Target, a cyclophilin-like fold protein from an uncultured Campylobacter sp. (possibly one domain of it): MIIAQLNEEKFNITLENNKASAEFLTQLPLELSFSDYVHKEKIAHLEKPLSIKHTNGYAPKIGDFFYYSPWGNIGIFYEKQSPASGLVYLGKVDKKLVEKLKNTNSDFKLKIYELK

Starting design, a 73-residue minibinder: GLSPEERQEVLQFQRDELERVKGALSEMSPEEREKKLEQINRLGYSVVRKKGYDISEEEYRAMLRRVFDEVMQ

Backbone model:
Amino acid sequence: MIIAQLNEEKFNITLENNKASAEFLTQLPLELSFSDYVHKEKIAHLEKPLSIKHTNGYAPKIGDFFYYSPWGNIGIFYEKQSPASGLVYLGKVDKKLVEKLKNTNSDFKLKIYELK
Amino acid sequence: GLSPEERQEVLQFQRDELERVKGALSEMSPEEREKKLEQINRLGYSVVRKKGYDISEEEYRAMLRRVFDEVMQ
Repeated sequence: MIIAQLNEEKFNITLENNKASAEFLTQLPLELSFSDYVHKEKIAHLEKPLSIKHTNGYAPKIGDFFYYSPWGNIGIFYEKQSPASGLVYLGKVDKKLVEKLKNTNSDFKLKIYELK
Repeated sequence: GLSPEERQEVLQFQRDELERVKGALSEMSPEEREKKLEQINRLGYSVVRKKGYDISEEEYRAMLRRVFDEVMQ
């Protein structure tokens, strides 16, 4: 089970069973600074890039937890966004977190860790 | 400097991102678009420098501006 912690609040992240998500899991725990991107995404730089080579672009959905390989960032979609090659689906975040992010206008930190 | 091939790679990199976010940018005021374009510039420049492209941020920004004008119109 993966937890995204915003201050004292804890939210689940459900990782997809795929190679990229497994590689991301090996990097936990992480504390990452997220910022808004184009009013659609909250993104954070991932210092150690994922090496997954198969991402064909897909139509992202609100709540998707993703990696964007061209830029080496992870993120969370909180609004509709266009498909993009290089977009890698990692899983979904709790919709309570999505709602909180829609109403967040400043940068924030998430602690992301595995609950064993 | 960039070789001709490297220049096309950087332009395609810029175009791919601007096409991806074109809809979002179109929803913004001109002032907000400029702020987001500078964010896109800063993030994209960092990426191309890490990949070893020999380009100044000034030149990268000028290229990005031209691609932006093409994509938005």

The site combines strand residues of the target, including Asp36, Tyr37, Lys40, Glu41 and Tyr68, with loop residues such as Val38, His39, Pro70, Trp71 and Ala84. It offers aromatic and aliphatic surfaces alongside charged groups. The binder meets it with two helices and the loop between them.

All structures and effects described here come from a model, and none has been checked by experiment. Each mutant is built on the baseline, meaning the best design so far, and compared with it.

## Polarity at position 39

The edit p.Gln39Leu falls in the binder's second helix, where Gln39 hydrogen-bonds to the backbone of target Asp36 and rests against target Tyr37. The mutant is predicted to weaken binding. Leu39 only grazes those residues. Leucine has no polar group to offer the backbone, and it apparently finds too little hydrophobic contact to compensate.

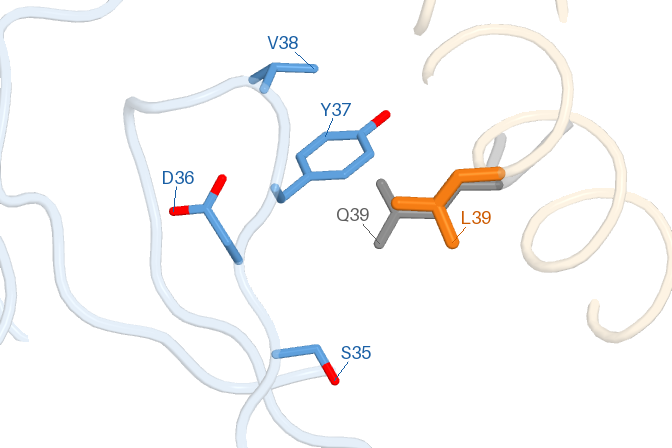
Close-up of p.Gln39Leu near target Asp36 and Tyr37, with the old side chain in gray, the new one in orange and target residues in blue. Each close-up shows one of several predicted models, with close polar atoms joined by dashes; some don't hold up in repeat predictions, and the text doesn't count them.

## The ring at position 13

In the first helix, p.Phe13Asn replaces a ring that lies against the target's Pro70 and Trp71. This mutant underperforms in silico. Asn13 makes no lasting contact, although elsewhere binder Lys36 gains a salt bridge to target Asp36. Proline and tryptophan both stack well with aromatic rings, and a small amide probably cannot cover them.

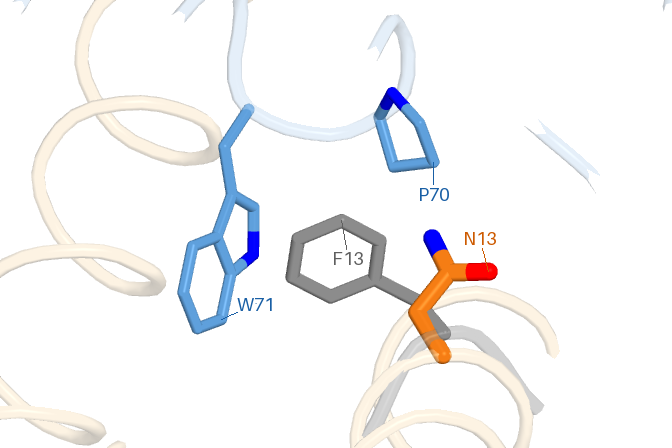
The edit p.Phe13Asn beside target Pro70 and Trp71.

## Histidine at position 17

Binder Glu17, one turn along the first helix, hydrogen-bonds to target Tyr37 and Tyr68 and packs against Tyr37 and Trp71. With p.Glu17His, the modelled interaction gets weaker. The model cannot place this mutant reliably, so its contacts are unknown. A carboxylate readily accepts hydrogen bonds from tyrosine hydroxyls, and a bulkier, mostly neutral imidazole may be a poor substitute.

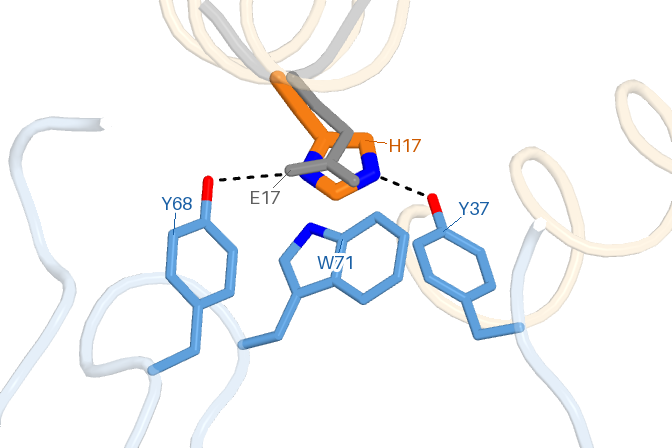
The edit p.Glu17His among target Tyr37, Tyr68 and Trp71.

## Lysine at position 21

The edit p.Val21Lys changes a first-helix residue that sits against the target's Tyr37 and Val38. By the model, the mutant is less likely to bind. Its placement on the target is uncertain, but a long, charged side chain plausibly suits this nonpolar patch less well than compact valine does.

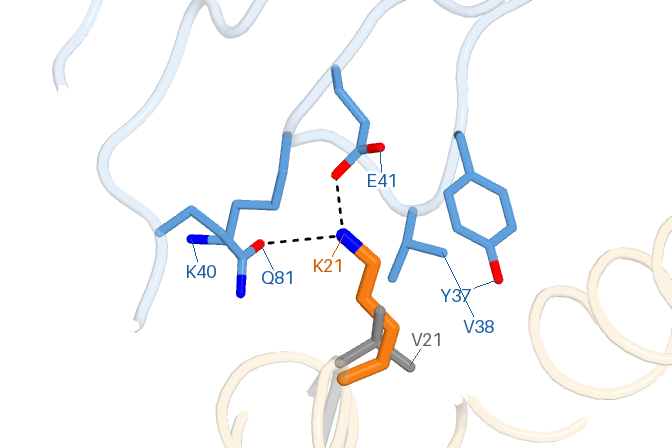
The edit p.Val21Lys with target Tyr37, Val38, Lys40 and Glu41.

## Threonine at position 40

From the second helix, binder Ile40 leans on target Tyr37. Replacing it through p.Ile40Thr is predicted to diminish binding. Yet Thr40 hydrogen-bonds to Tyr37 and touches target Trp71, while binder Lys36 forms a salt bridge with target Asp36. These gains do not explain the result. Possibly isoleucine's nonpolar bulk is worth more than the added polar bonds.

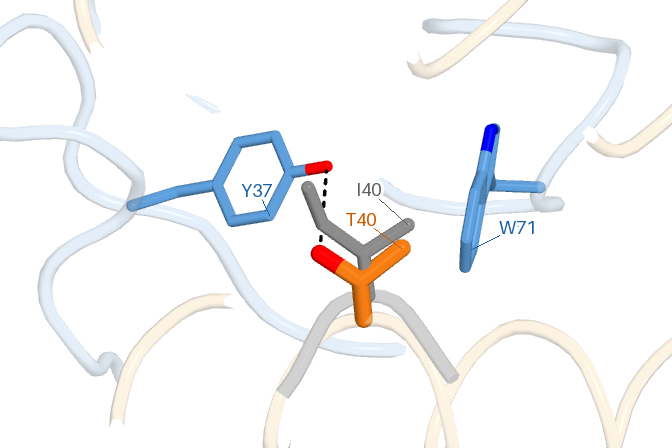
The edit p.Ile40Thr next to target Tyr37 and Trp71.

## Charge at position 20

The edit p.Arg20Glu reverses a charge in the first helix. Binder Arg20 forms a salt bridge with target Glu41 and lies along target Tyr68 and Ala84. The modelled interaction gets much weaker, and no dependable arrangement of the complex emerges. The likely cost is the loss of the salt bridge and of arginine's reach, perhaps compounded by repulsion from Glu41.

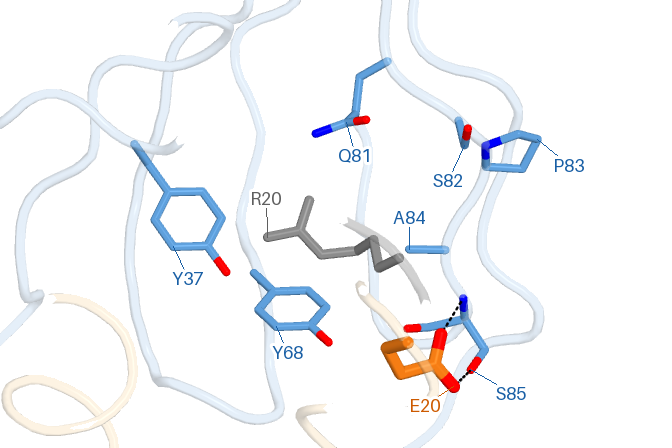
The edit p.Arg20Glu near target Tyr68, Gln81 and Ala84.

## Leucine at position 40

With p.Ile40Leu, the binder residue resting on target Tyr37 keeps its size and nonpolar character but branches at a different carbon. The mutant underperforms the baseline in silico, and its binding geometry is unresolved. Threonine retained isoleucine's branch point and leucine retains its bulk, so the two results suggest that this spot favors both features together.

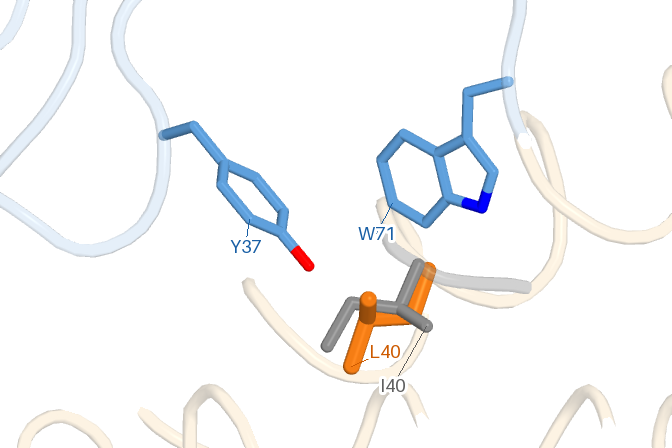
The edit p.Ile40Leu alongside target Tyr37 and Trp71.

## Isoleucine at position 20

The edit p.Arg20Ile puts a branched hydrocarbon where binder Arg20 pairs with target Glu41 and contacts Tyr68 and Ala84. The model finds this mutant far less likely to bind and cannot settle on a position for it. Isoleucine brings no negative charge, so repulsion alone cannot account for the trouble at this position. Losing arginine itself seems to be enough.

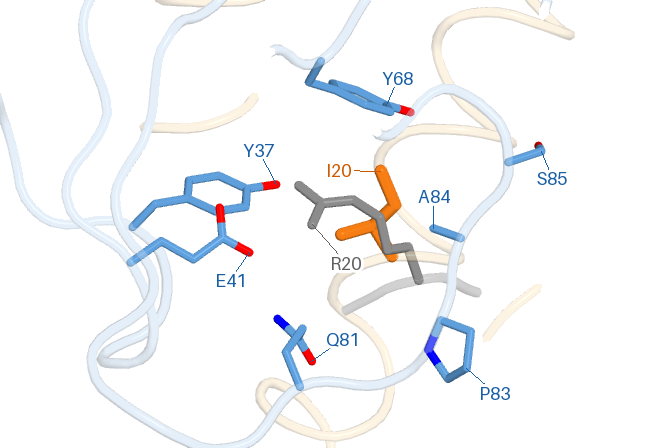
The edit p.Arg20Ile amid target Glu41, Tyr68 and Ala84.

## Leucine at position 20

Leucine, introduced by p.Arg20Leu, is generally more at home in a helix than isoleucine. It replaces the same binder arginine that reaches the target's Glu41, Tyr68 and Ala84. Binding is predicted to weaken sharply, again without a trustworthy model of the complex. Helix preference presumably cannot make up for the missing length and positive charge.

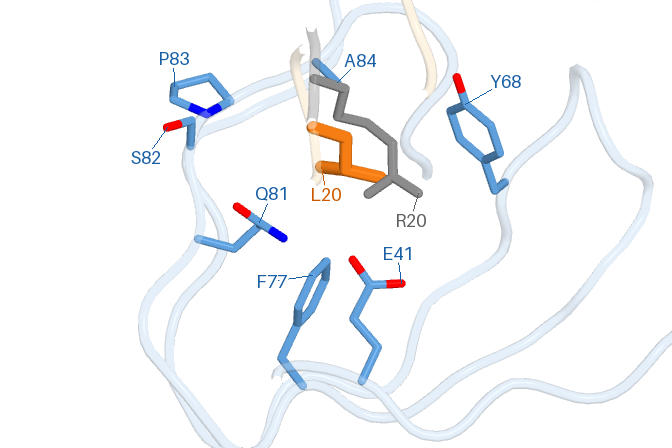
The edit p.Arg20Leu with target Glu41, Tyr68, Phe77 and Ala84.

## Aspartate at position 17

The edit p.Glu17Asp shortens by one methylene the binder acid that hydrogen-bonds to target Tyr37 and Tyr68 and packs against Tyr37 and Trp71. It is predicted to boost binding greatly, and the mutant becomes the baseline.

Asp17 keeps the hydrogen bond to Tyr37 and the packing against Tyr37 and Trp71, but gives up the bond to Tyr68. The contacts alone therefore do not explain the gain. A shorter, less flexible acid may fit more neatly among the rings, which would also agree with the result for the larger histidine.

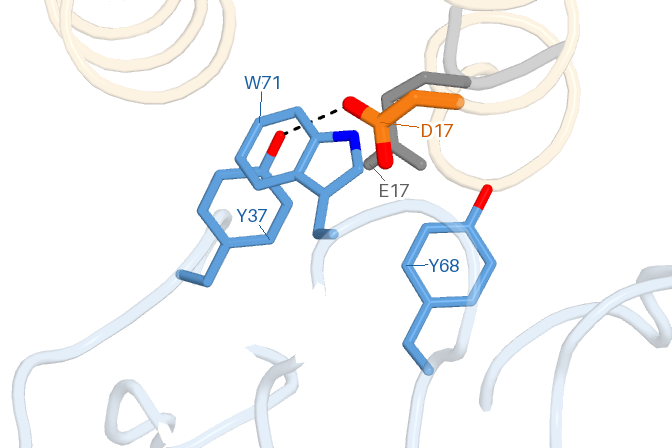
The edit p.Glu17Asp surrounded by target Tyr37, Tyr68 and Trp71.

## Size at position 24

On the baseline that now carries Asp17, p.Ala24Ile enlarges a first-helix residue that touches target Val38 and Lys40. The mutant underperforms by a wide margin in silico.

Ile24 still meets Lys40 but no longer Val38, and other binder residues lose contacts too: Val21 with Tyr37, Met28 with Val38, and Glu27 its salt bridge with Lys40. A new hydrogen bond from binder Lys36 to target His39 does not offset this. The extra bulk seems to wedge this end of the helix away from the target.

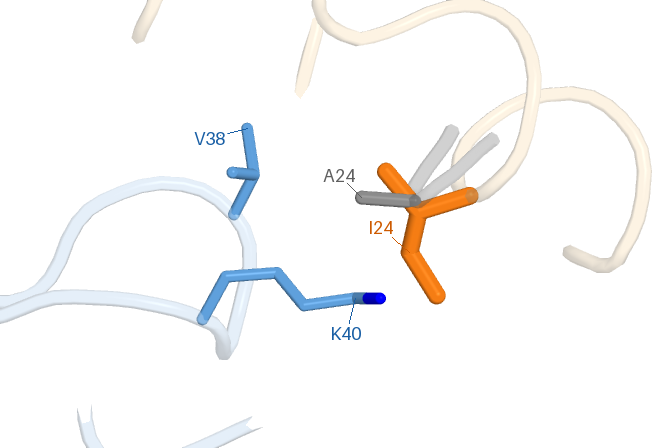
The edit p.Ala24Ile facing target Val38 and Lys40.

## A side chain at position 44

Binder Gly44, in the second helix, only just reaches target Trp71, and p.Gly44Leu gives it a sizeable nonpolar side chain. This is predicted to diminish binding severely. With no reliable structure for the complex, the cause is uncertain. Glycine may leave room that the tryptophan or the binder's own helices need, so a lightly contacting position is not necessarily a cavity to fill.

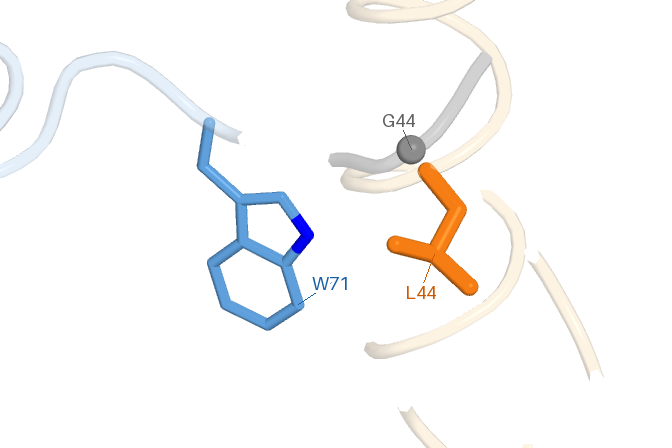
The edit p.Gly44Leu close to target Trp71.

## Leucine at position 20 with Asp17

Here p.Arg20Leu is made on the Asp17 baseline, in which binder Arg20 still pairs with target Glu41 and contacts Tyr68 and Ala84. Once more the modelled interaction is far weaker and the binder's placement is in doubt. The benefit of Asp17, one helical turn away, does not appear to make the arginine dispensable.

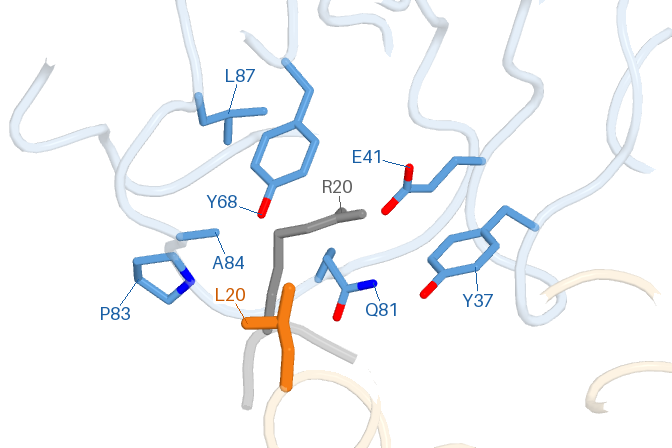
The edit p.Arg20Leu near target Tyr37, Glu41, Tyr68 and Ala84.

## Glutamine at position 36

The edit p.Lys36Gln swaps a charge for a neutral amide in the second helix, where binder Lys36 rests against target His39. The mutant is predicted to strengthen binding, so Gln36 joins Asp17 in the baseline. In place of the His39 contact, Gln36 hydrogen-bonds to the backbone of target Val38. That directional bond to a main-chain group probably anchors the helix better than a flexible lysine does.

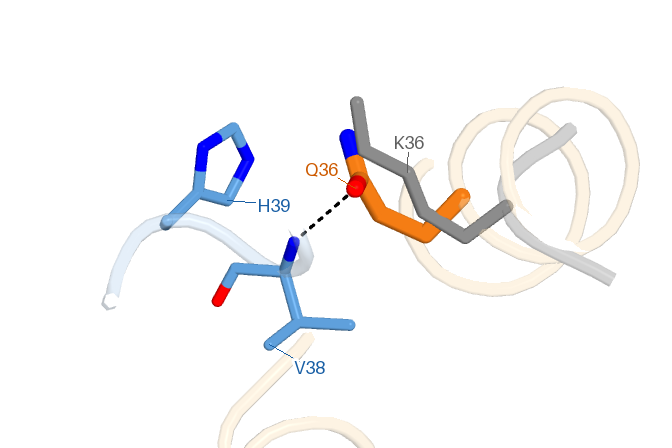
The edit p.Lys36Gln beside target Val38 and His39.

## Arginine at position 21

With p.Val21Arg, a long, basic side chain replaces the binder valine lying on target Tyr37 and Val38. The mutant is much less likely to bind, by the model. Arg21 keeps both contacts and even adds a salt bridge to target Glu41, so the contacts give no direct explanation. As with lysine, a large charged residue may fit poorly here, and it could compete with binder Arg20 for Glu41.

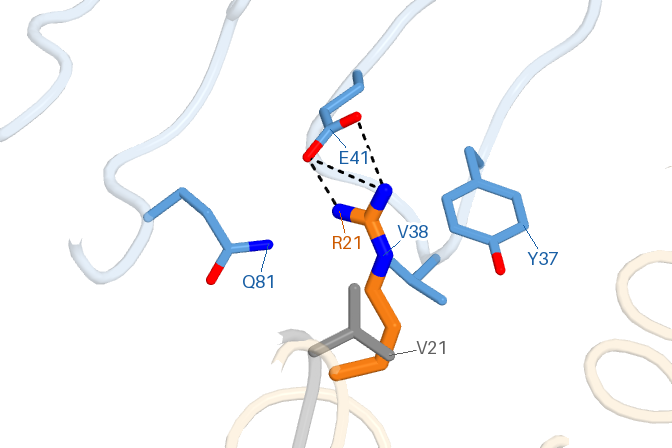
The edit p.Val21Arg with target Tyr37, Val38 and Glu41.

## Alanine at position 20

The edit p.Arg20Ala trims to a methyl group the binder side chain that engages target Glu41, Tyr68 and Ala84. The modelled interaction weakens greatly. Ala20 loses those partners and merely brushes target Gln81 and Ser82. Alanine is unlikely to clash with anything, which supports the inference that all the replacements here suffer from the absence of arginine's charge and reach.

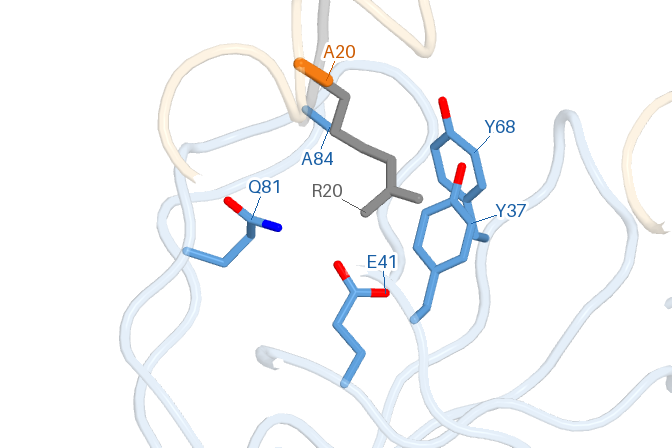
The edit p.Arg20Ala near target Glu41, Tyr68, Gln81 and Ala84.

## An amide at position 32

In the second helix, binder Glu32 hydrogen-bonds to target His39 and packs against it. The edit p.Glu32Gln removes its charge while preserving its shape. Predicted binding is essentially unchanged, and the baseline keeps Glu32. Gln32 has only marginal contact with His39, suggesting that this hydrogen bond contributes little.

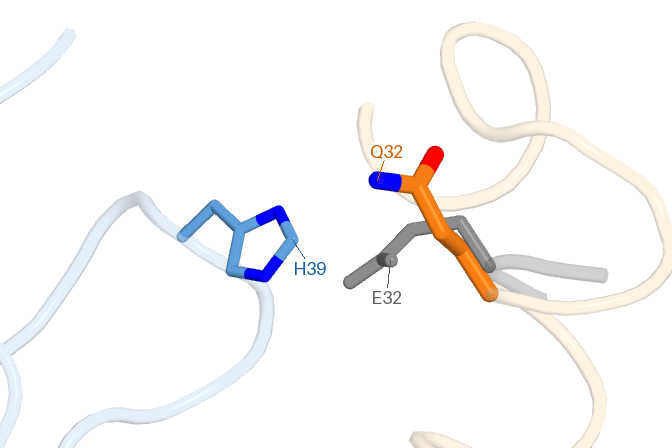
The edit p.Glu32Gln next to target His39.

## The resulting design

The best design overall carries p.Glu17Asp and p.Lys36Gln: GLSPEERQEVLQFQRDDLERVKGALSEMSPEEREKQLEQINRLGYSVVRKKGYDISEEEYRAMLRRVFDEVMQ

It far outperforms the starting design in silico, and its interface is modelled with confidence. In this complex, binder Lys50 also rests on target His45, and binder Lys51 hydrogen-bonds to the backbone of target Pro70. Binder Phe13 stays on Trp71 but no longer packs against Pro70.

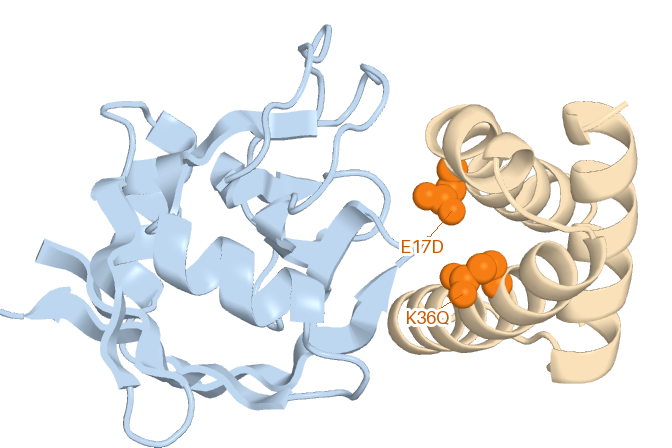
The whole final complex, with the target in pale blue, the binder in pale orange and the side chains that differ from the start as orange spheres.

## What this target wants

The predictions favor a binder that fits closely around the target's Tyr37 and Trp71 while pairing with its Glu41. On the first helix, this means arginine at position 20 for that salt bridge and a short acid at 17 to hydrogen-bond with Tyr37. They also favor an aromatic ring at 13 against Trp71, compact valine at 21 against Tyr37 and Val38, and small alanine at 24.

On the second helix, the model prefers glutamines at 36 and 39, which bond to the target's backbone at Val38 and Asp36 respectively. It also prefers isoleucine at 40 against Tyr37 and glycine at 44 near Trp71, while position 32 accepts either glutamate or glutamine. Binder Leu43 and Val47 help cover the target's aromatic rings, though neither was varied.

The predictions argue against acidic or aliphatic replacements for binder Arg20, long basic residues at 21, and added bulk at 24 or 44. An extra hydrogen bond or salt bridge does not by itself improve predicted binding here, and the side chain's size and shape appear to matter at least as much.